Designing a minibinder against a Burkholderia cepacia complex DUF7448 domain-containing protein

The target, a DUF7448 domain-containing protein, has the sequence: MNLDLLLGRVVLEIRMQPGEERMQFLCEDGDRVDFVTDADCCSETWFADIVGVQALIGSAITLAEWVDVPDAEDGRSRQESDSFYGFRIFTAKGCCDFVYRNSSNGYYGGSCALVVNGAGERWHSRFLLPEIDTTTWVQITEDFSA

The starting binder has the sequence: NRGEAVREYDRLRDEALRDGDEEALAEFRRLLRENRGNESLRKKARKFVDRYYKDEKTGSLDPELERRKPRLEALVEEAERFLQ

Computed backbone of the complex, before any changes:
Amino acid sequence: MNLDLLLGRVVLEIRMQPGEERMQFLCEDGDRVDFVTDADCCSETWFADIVGVQALIGSAITLAEWVDVPDAEDGRSRQESDSFYGFRIFTAKGCCDFVYRNSSNGYYGGSCALVVNGAGERWHSRFLLPEIDTTTWVQITEDFSA
Amino acid sequence: NRGEAVREYDRLRDEALRDGDEEALAEFRRLLRENRGNESLRKKARKFVDRYYKDEKTGSLDPELERRKPRLEALVEEAERFLQ
């Protein structure tokens, strides 16, 4: 997943699917950027934390990068073992940190694909997501936890 | 960068284990070799190895993983080599 696809975008809204498996940025130019988590049939992957939302909204993205997220024992594990993944988005106003996590049996983890206007790529291939109505999703306007 | 290495570790392990992808196993080995000083990866590898031997000793390995045992053992071997 290439976070450089975010550069220069101005995010007006962040929408979170109930269940937190998919998040959408609605951009000023009408572009939609979806973050789609994935997990094997026996684990769960979801967006667990977003910090600094106000630094992201309305300002052009200047940098986006993957970050190392320490393990945490915070009572939110859903199974036996959690894996933590993060990325940070910078603007002139500061940064916004995103954490998605997977809860599993300890042998597998989770993933996330970045999808621009329905066109996405996993490691091996390109794919298309159907256009759906996301206006009923939860709008994220401040720090978020699930 | 370090966040990418953690993501790649999990992706490559999962593809080697789930799909039997020999290229993913080779890339997993390369990732570990290129990141020998990465403490987050060392912690992940330790947990993975410790979990495997616990399950092996107690006979608790889940049937899906038993079916994939040669792949699992290959990954454990690489993680052990990395931890040495």
């Amino acid at each position: 997943m290439n976070l450089d696809l975010l550069l220069g975008r101005v995010v007006l809204e962040i929408r979170m699917q109930p269940g937190e498996e998919r998040m959408q940025f609605l951009c000023e130019d009408g572009d939609r950027v979806d973050f789609v988590t994935d997990a094997d049939c026996c684990s769960e992957t979801w967006f667990a934390d977003i910090v600094g939302v106000q630094a992201l909204i309305g300002s052009a993205i200047t940098l986006a990068e993957w970050v190392d997220v320490p393990d945490a024992e915070d009572g939110r594990s859903r199974q036996e073992s959690d894996s933590f993944y993060g990325f940070r988005i910078f603007t002139a106003k500061g940064c916004c940190d995103f954490v998605y996590r997977n809860s599993s049996n300890g042998y597998y983890g989770g993933s996330c694909a970045l999808v621009v206007n329905g066109a996405g790529e996993r490691w091996h291939s390109r794919f298309l997501l159907p256009e759906i109505d996301t206006t009923t999703w939860v709008q994220i306007t401040e720090d978020f936890s699930a | 960068n370090r966040g990418e290495a953690v993501r790649e570790y999990d992706r490559l392990r999962d593809e080697a284990l789930r799909d039997g992808d020999e290229e993913a196993l080779a890339e997993f080995r390369r990732l570990l070799r290129e990141n020998r000083g990465n403490e987050s990866l060392r912690k992940k590898a330790r947990k993975f190895v410790d979990r495997y031997y616990k399950d092996e000793k107690t006979g608790s390995l889940d049937p899906e993983l038993e079916r994939r045992k040669p792949r699992l053992e290959a990954l454990v071997e690489e993680a052990e080599r990395f931890l040495q």

All structures and outcomes here are computed rather than measured, and real binding may differ.

Round 1 puts serine in place of binder Asn1, which hydrogen-bonds to the target's Trp66 backbone, and methionine in place of Leu65, which lies against target Tyr107 and Tyr108. Following these edits, the complex shows impaired predicted binding, so the starting design remains the baseline. Met65 keeps both tyrosine contacts, but the shorter Ser1 loses the hydrogen bond, a possible cause.

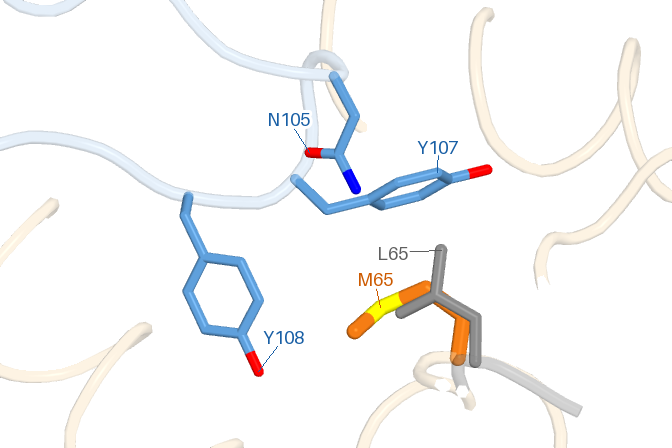
Methionine in place of Leu65 near target Asn105, Tyr107 and Tyr108, with the old side chain gray, the new one orange and target residues blue. Only one of the repeated predictions is pictured each time, with dashes for its possible hydrogen bonds; only those that persist from model to model count as bonds in the text.

Round 2 tries tyrosine in place of Arg2, which grazes target Asp68, and aspartate in place of Arg18, which forms a salt bridge with target Asp40. Compared with the baseline, these edits produce looser predicted binding. The binder shifts, Tyr2 meets target Trp66, and Asp18 has no stable partner. Removing positive charge near acidic target residues is probably unfavorable.

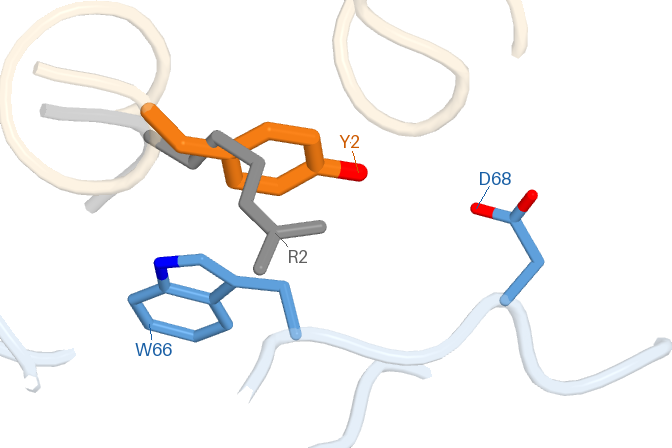
Tyrosine in place of Arg2 near target Trp66 and Asp68, with the old binder overlaid on the new pose.

Round 3 places serine at Gly3, which brushes target Trp66, Val67 and Asp68, and arginine at Tyr53, which has no lasting target contact. Carrying both, the modelled complex appears less stable than the baseline. Ser3 gains a hydrogen bond to the target's Trp66 backbone as binder Asn1 loses its own, and Arg53 stays off the interface. These contacts do not explain the decline.

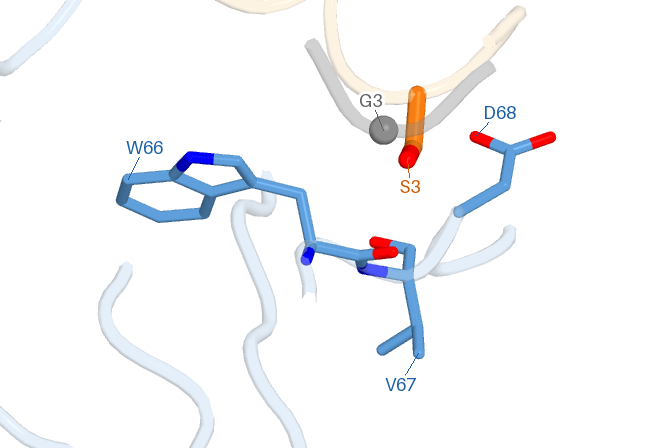
Serine in place of Gly3 near target Trp66, Val67 and Asp68.

Round 4 tests glutamine in place of Arg2, beside target Asp68, and glutamate in place of Arg18, the partner of target Asp40. Predicted binding is impaired. Gln2 rests on Asp68, while Glu18 touches target Tyr108 and brings a negative charge close to Asp40, likely turning attraction into repulsion.

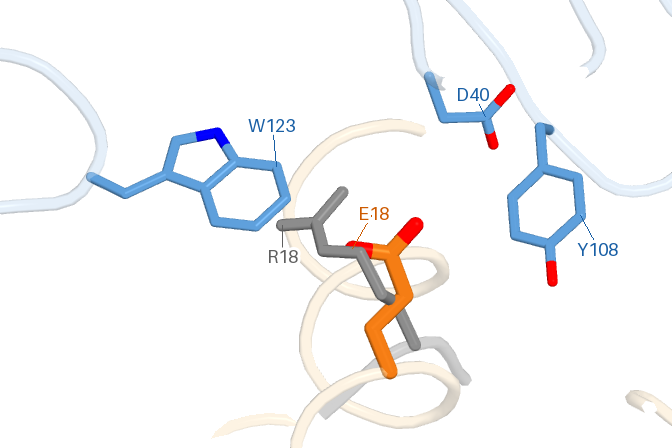
Glutamate in place of Arg18 near target Asp40, Tyr108 and Trp123.

Round 5 puts glutamate in place of Arg2 and threonine in place of Ser40, which respectively graze and hydrogen-bond to target Asp68. The pair produces looser computed binding than the baseline. Thr40 preserves the bond, so suspicion falls on Glu2, whose charge may repel Asp68.

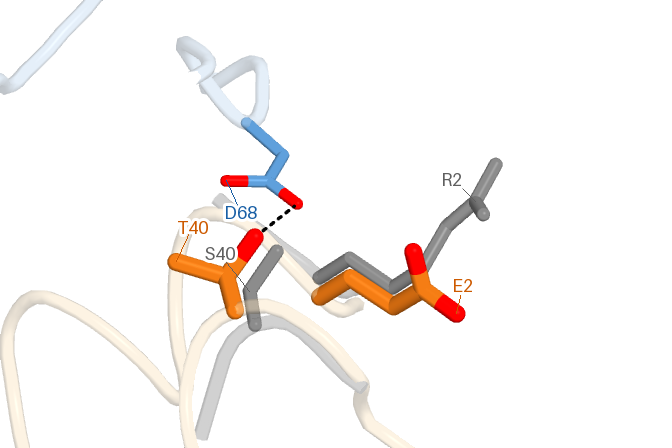
Threonine in place of Ser40 and glutamate in place of Arg2 beside target Asp68.

Round 6 tries methionine in place of Gly3, next to target Trp66, and tyrosine in place of Asp55, which hydrogen-bonds to target Tyr107. The modelled complex appears far less stable than the baseline. No reliable arrangement emerges, though either larger side chain could crowd the interface.

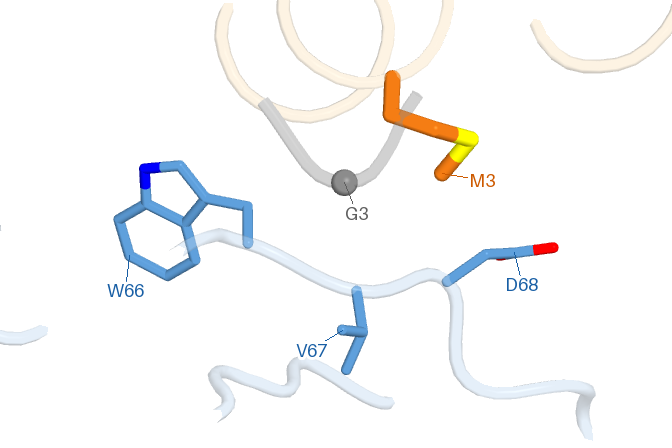
Methionine in place of Gly3 near target Trp66, Val67 and Asp68.

Round 7 introduces glutamine in place of Arg13 and lysine in place of Glu64. Both original residues touch target Tyr108; Glu64 hydrogen-bonds to it, and Arg13 to the target's Tyr107 backbone. Following the edits, predicted binding is severely impaired. The binder's position becomes uncertain, perhaps because two polar anchors on one target loop change together.

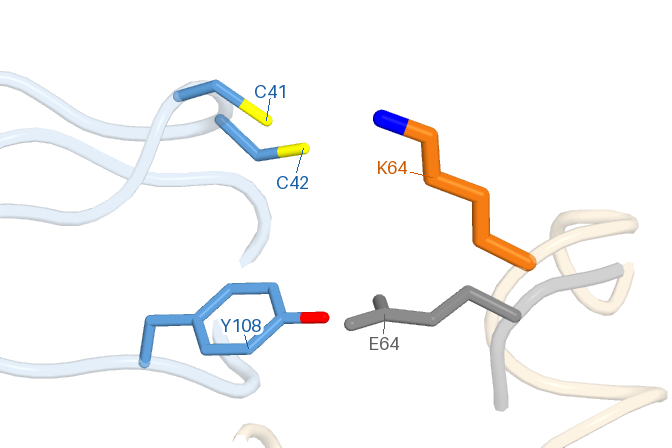
Lysine in place of Glu64 near target Cys41, Cys42 and Tyr108.

Round 8 puts tyrosine in place of Glu15, which lies on target Trp123, and leucine in place of Arg51, which pairs with target Glu80, hydrogen-bonds to the Asn105 backbone and contacts Tyr107. These edits produce tighter predicted binding and become the baseline. Tyr15 sits against Trp123, while Leu51 covers target Gly106 and Tyr107, keeping a backbone hydrogen bond to the latter. Nonpolar packing on aromatic rings plausibly outweighs the lost salt bridge, though neither edit is isolated.

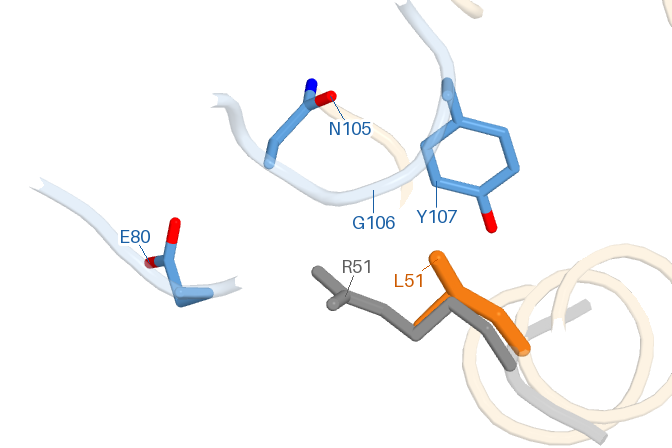
Leucine in place of Arg51 near target Glu80, Asn105, Gly106 and Tyr107.

Round 9 tests proline in place of Arg7, which rests on target Trp66, and asparagine in place of Asp14, which hydrogen-bonds to the target's Gly109 backbone. Carrying them, the modelled complex appears more stable than the baseline, and both are kept. Each retains its contacts, and binder Arg11 now reaches target Ser111. Proline's compact ring may suit the tryptophan, while asparagine may help by removing a negative charge near target Asp38 and Asp40.

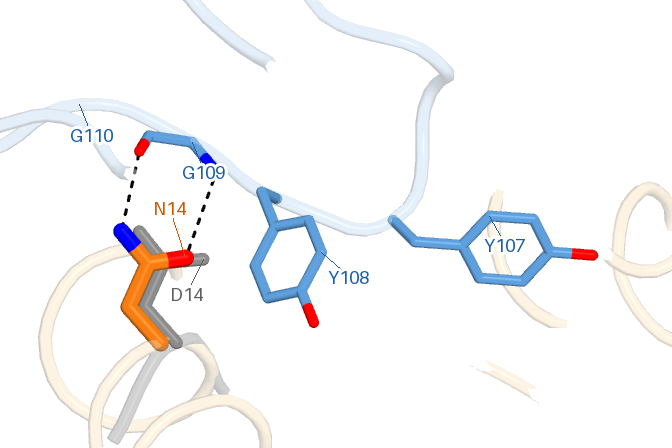
Asparagine in place of Asp14 beside target Tyr107 through Gly110.

Round 10 puts arginine in place of Pro7, on target Trp66, and methionine in place of Arg13, which hydrogen-bonds to the target's Tyr107 backbone. The complex shows greatly impaired predicted binding. Arg7 still meets Trp66, but Met13 only skims Tyr107. Its side chain cannot donate the hydrogen bond, which may contribute.

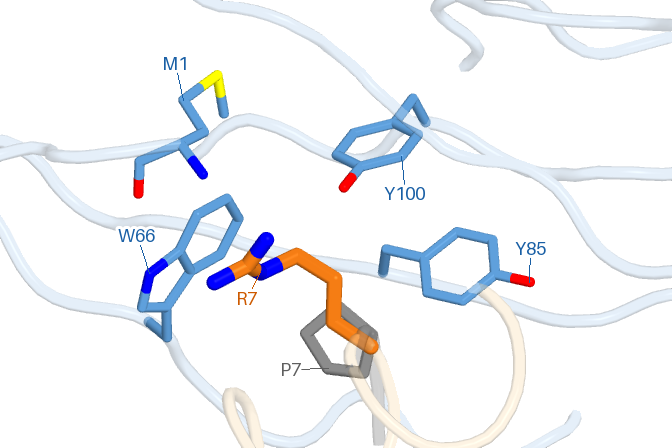
Arginine in place of Pro7 near target Trp66, Tyr85 and Tyr100.

Round 11 tries threonine in place of Pro7, against target Trp66, and isoleucine in place of Arg68, which hydrogen-bonds to target Tyr108. Predicted binding is roughly equivalent, and the baseline stands. Thr7 maintains the packing while Ile68 hardly reaches Tyr108, suggesting that neither the proline nor this hydrogen bond is essential.

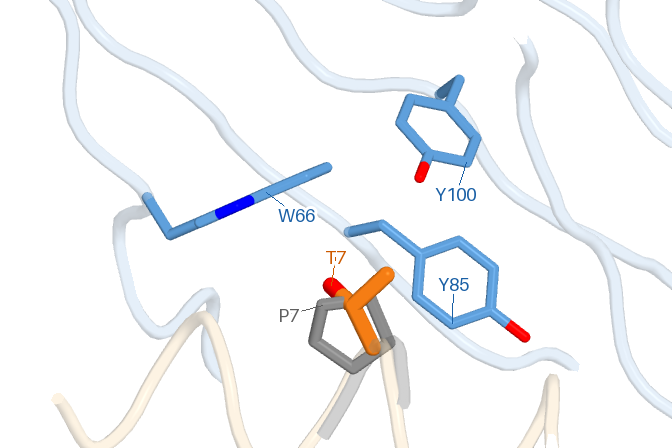
Threonine in place of Pro7 near target Trp66, Tyr85 and Tyr100.

Round 12 puts glutamate in place of Tyr15, on target Trp123, and arginine in place of Leu51, on target Gly106 and Tyr107. With these original residues back, the modelled complex appears less stable than the baseline. The salt bridge to target Glu80 returns, but binder Asp21 and Glu23 stop packing against Trp123. As in round 8, covering the aromatic residues seems worth more than the charge pair.

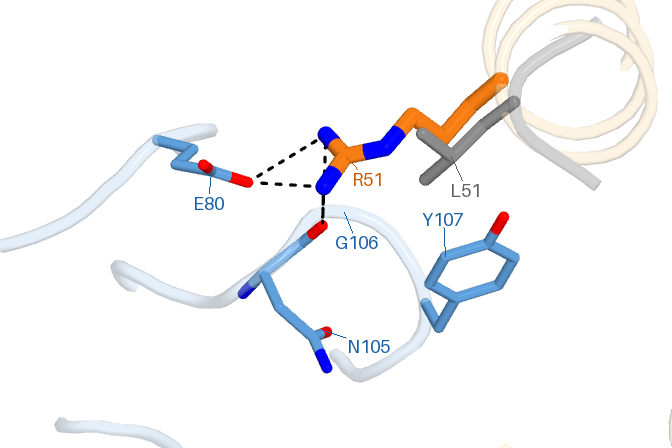
Arginine in place of Leu51 near target Glu80, Asn105, Gly106 and Tyr107.

Round 13 tests valine in place of Arg13, bonded to the target's Tyr107 backbone, and alanine in place of Leu65, which contacts target Tyr107 and Tyr108. Following these edits, predicted binding falls steeply. Neither new residue holds a target contact, probably because both are too short, and binder Arg18 loses a salt bridge with target Asp38.

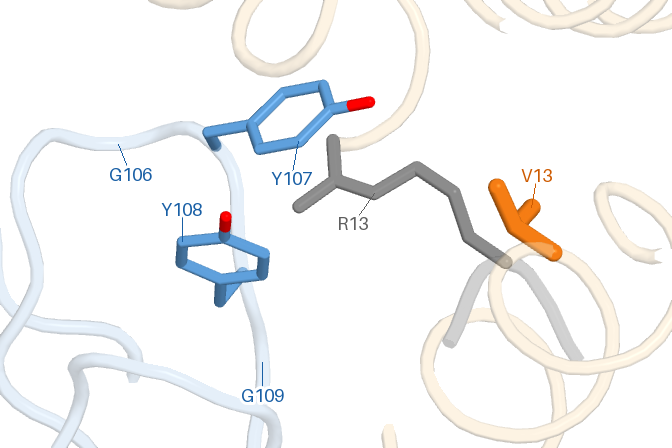
Valine in place of Arg13 beside target Gly106 through Gly109.

Round 14 puts leucine in place of Phe48 and phenylalanine in place of Leu51, both of which flank target Tyr107. The swap produces much looser predicted binding than the baseline. The binder finds no dependable placement, which suggests that shape matters here as well as hydrophobicity.

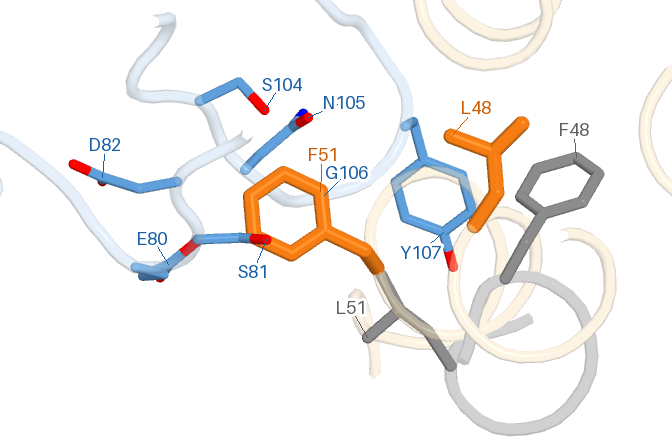
Leucine in place of Phe48 and phenylalanine in place of Leu51 near target Gly106 and Tyr107, with the variant overlaid on the earlier pose.

Round 15 introduces alanine in place of Gly3, which lightly touches target Trp66 and Asp68, and isoleucine in place of Glu4, which lies on Trp66. Carrying both, the modelled complex appears more stable and becomes the baseline. Ala3 nestles against Trp66 and target Val67, and Ile4 against Trp66. Together they likely give the ring a better nonpolar cover, and alanine may also steady the helix.

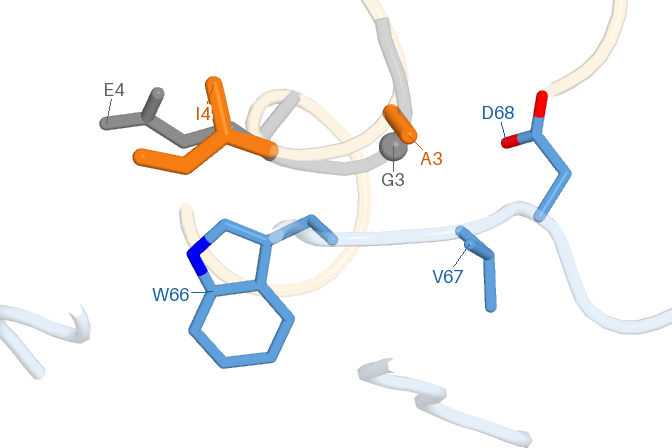
Alanine in place of Gly3 and isoleucine in place of Glu4 near target Trp66, Val67 and Asp68.

Round 16 tries lysine in place of Arg13, bonded to the target's Tyr107 backbone, and proline in place of Lys44, bonded to target Ser83. Predicted binding is sharply impaired. Lys13 keeps its hydrogen bond, whereas Pro44 loses contact and may distort the binder's third helix.

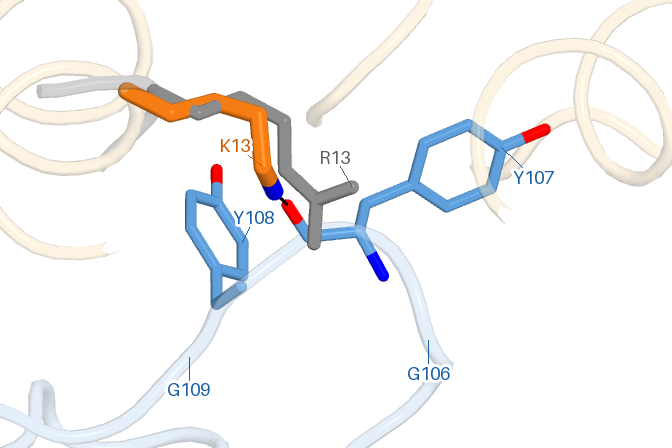
Lysine in place of Arg13 beside target Gly106 through Gly109.

Round 17 puts arginine in place of Asn14, which hydrogen-bonds to the target's Gly109 backbone, and tyrosine in place of Phe48, on target Tyr107. These edits produce looser computed binding than the baseline. Tyr48 still meets Tyr107, and Arg14 adds salt bridges to target Asp38 and Asp40 and a hydrogen bond to Ser111. However, binder Arg13 loses its bond to Tyr107 and binder Val6 leaves target Tyr85, which may offset those gains.

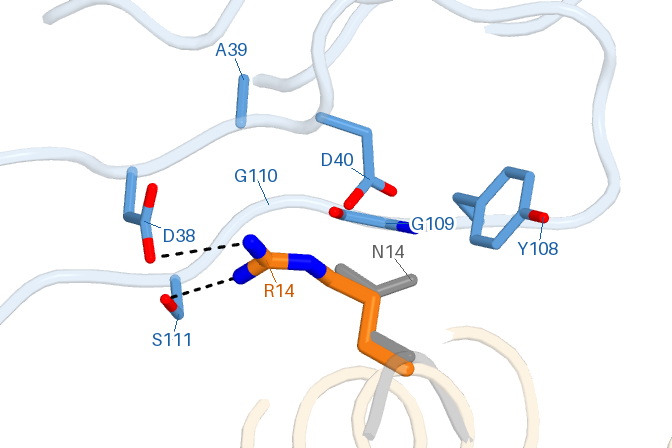
Arginine in place of Asn14 near target Asp38, Asp40, Gly109 and Ser111.

Round 18 tests valine in place of Pro7, against target Trp66 and Tyr85, and arginine in place of Ala24, against target Trp123. The modelled complex appears far less stable than the baseline, and its geometry is unresolved. Because the similarly shaped threonine is tolerated at position 7, crowding by Arg24 is the likelier cause.

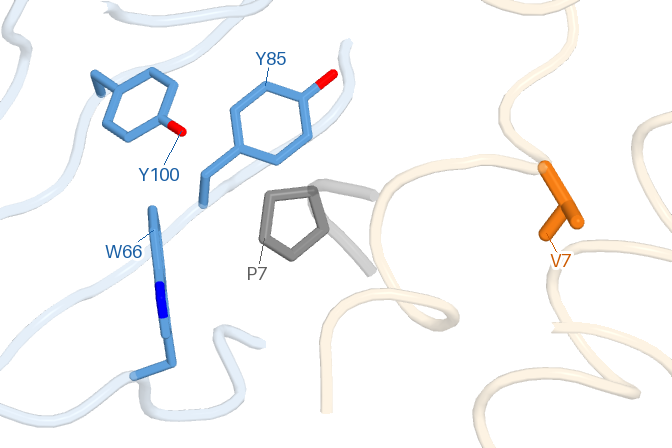
Valine in place of Pro7 near target Trp66, Tyr85 and Tyr100, with the variant overlaid on the earlier pose.

The best design is the baseline from round 15, carrying Ala3, Ile4, Pro7, Asn14, Tyr15 and Leu51. It is predicted to bind far better than the starting design, through a confidently modelled interface. Its sequence is: NRAIAVPEYDRLRNYALRDGDEEALAEFRRLLRENRGNESLRKKARKFVDLYYKDEKTGSLDPELERRKPRLEALVEEAERFLQ

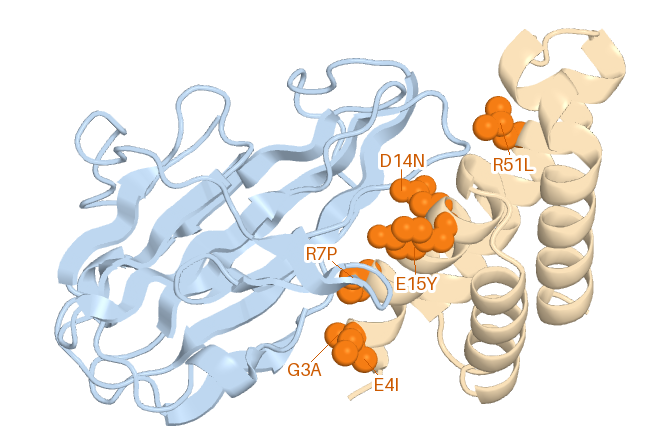
The whole final complex, with the target pale blue, the binder pale orange and side chains that differ from the start as orange spheres.

The predictions favor close, largely nonpolar packing around the target's aromatic residues, although all edits come in pairs and individual roles are inferred. Target Trp66 and Tyr85 suit compact side chains at binder positions 3, 4, 6 and 7. Target Trp123 suits an aromatic residue at 15, with a small one at 24. Target Tyr107 and Tyr108 are enclosed by binder Leu17, Phe48, Leu51, Leu61, Leu65 and Leu72.

Around this packing, the predictions favor keeping binder Arg13 and Asn14 bonded to the target loop's backbone, Asp55 and Glu64 to its tyrosines, Asp10 and Lys44 to target Ser83, and Arg18 paired with target Asp38 and Asp40. They disfavor acidic residues at binder positions 2 and 18, bulk at 3 or 24, proline within the third helix, and salt bridges gained at the expense of existing packing or backbone hydrogen bonds.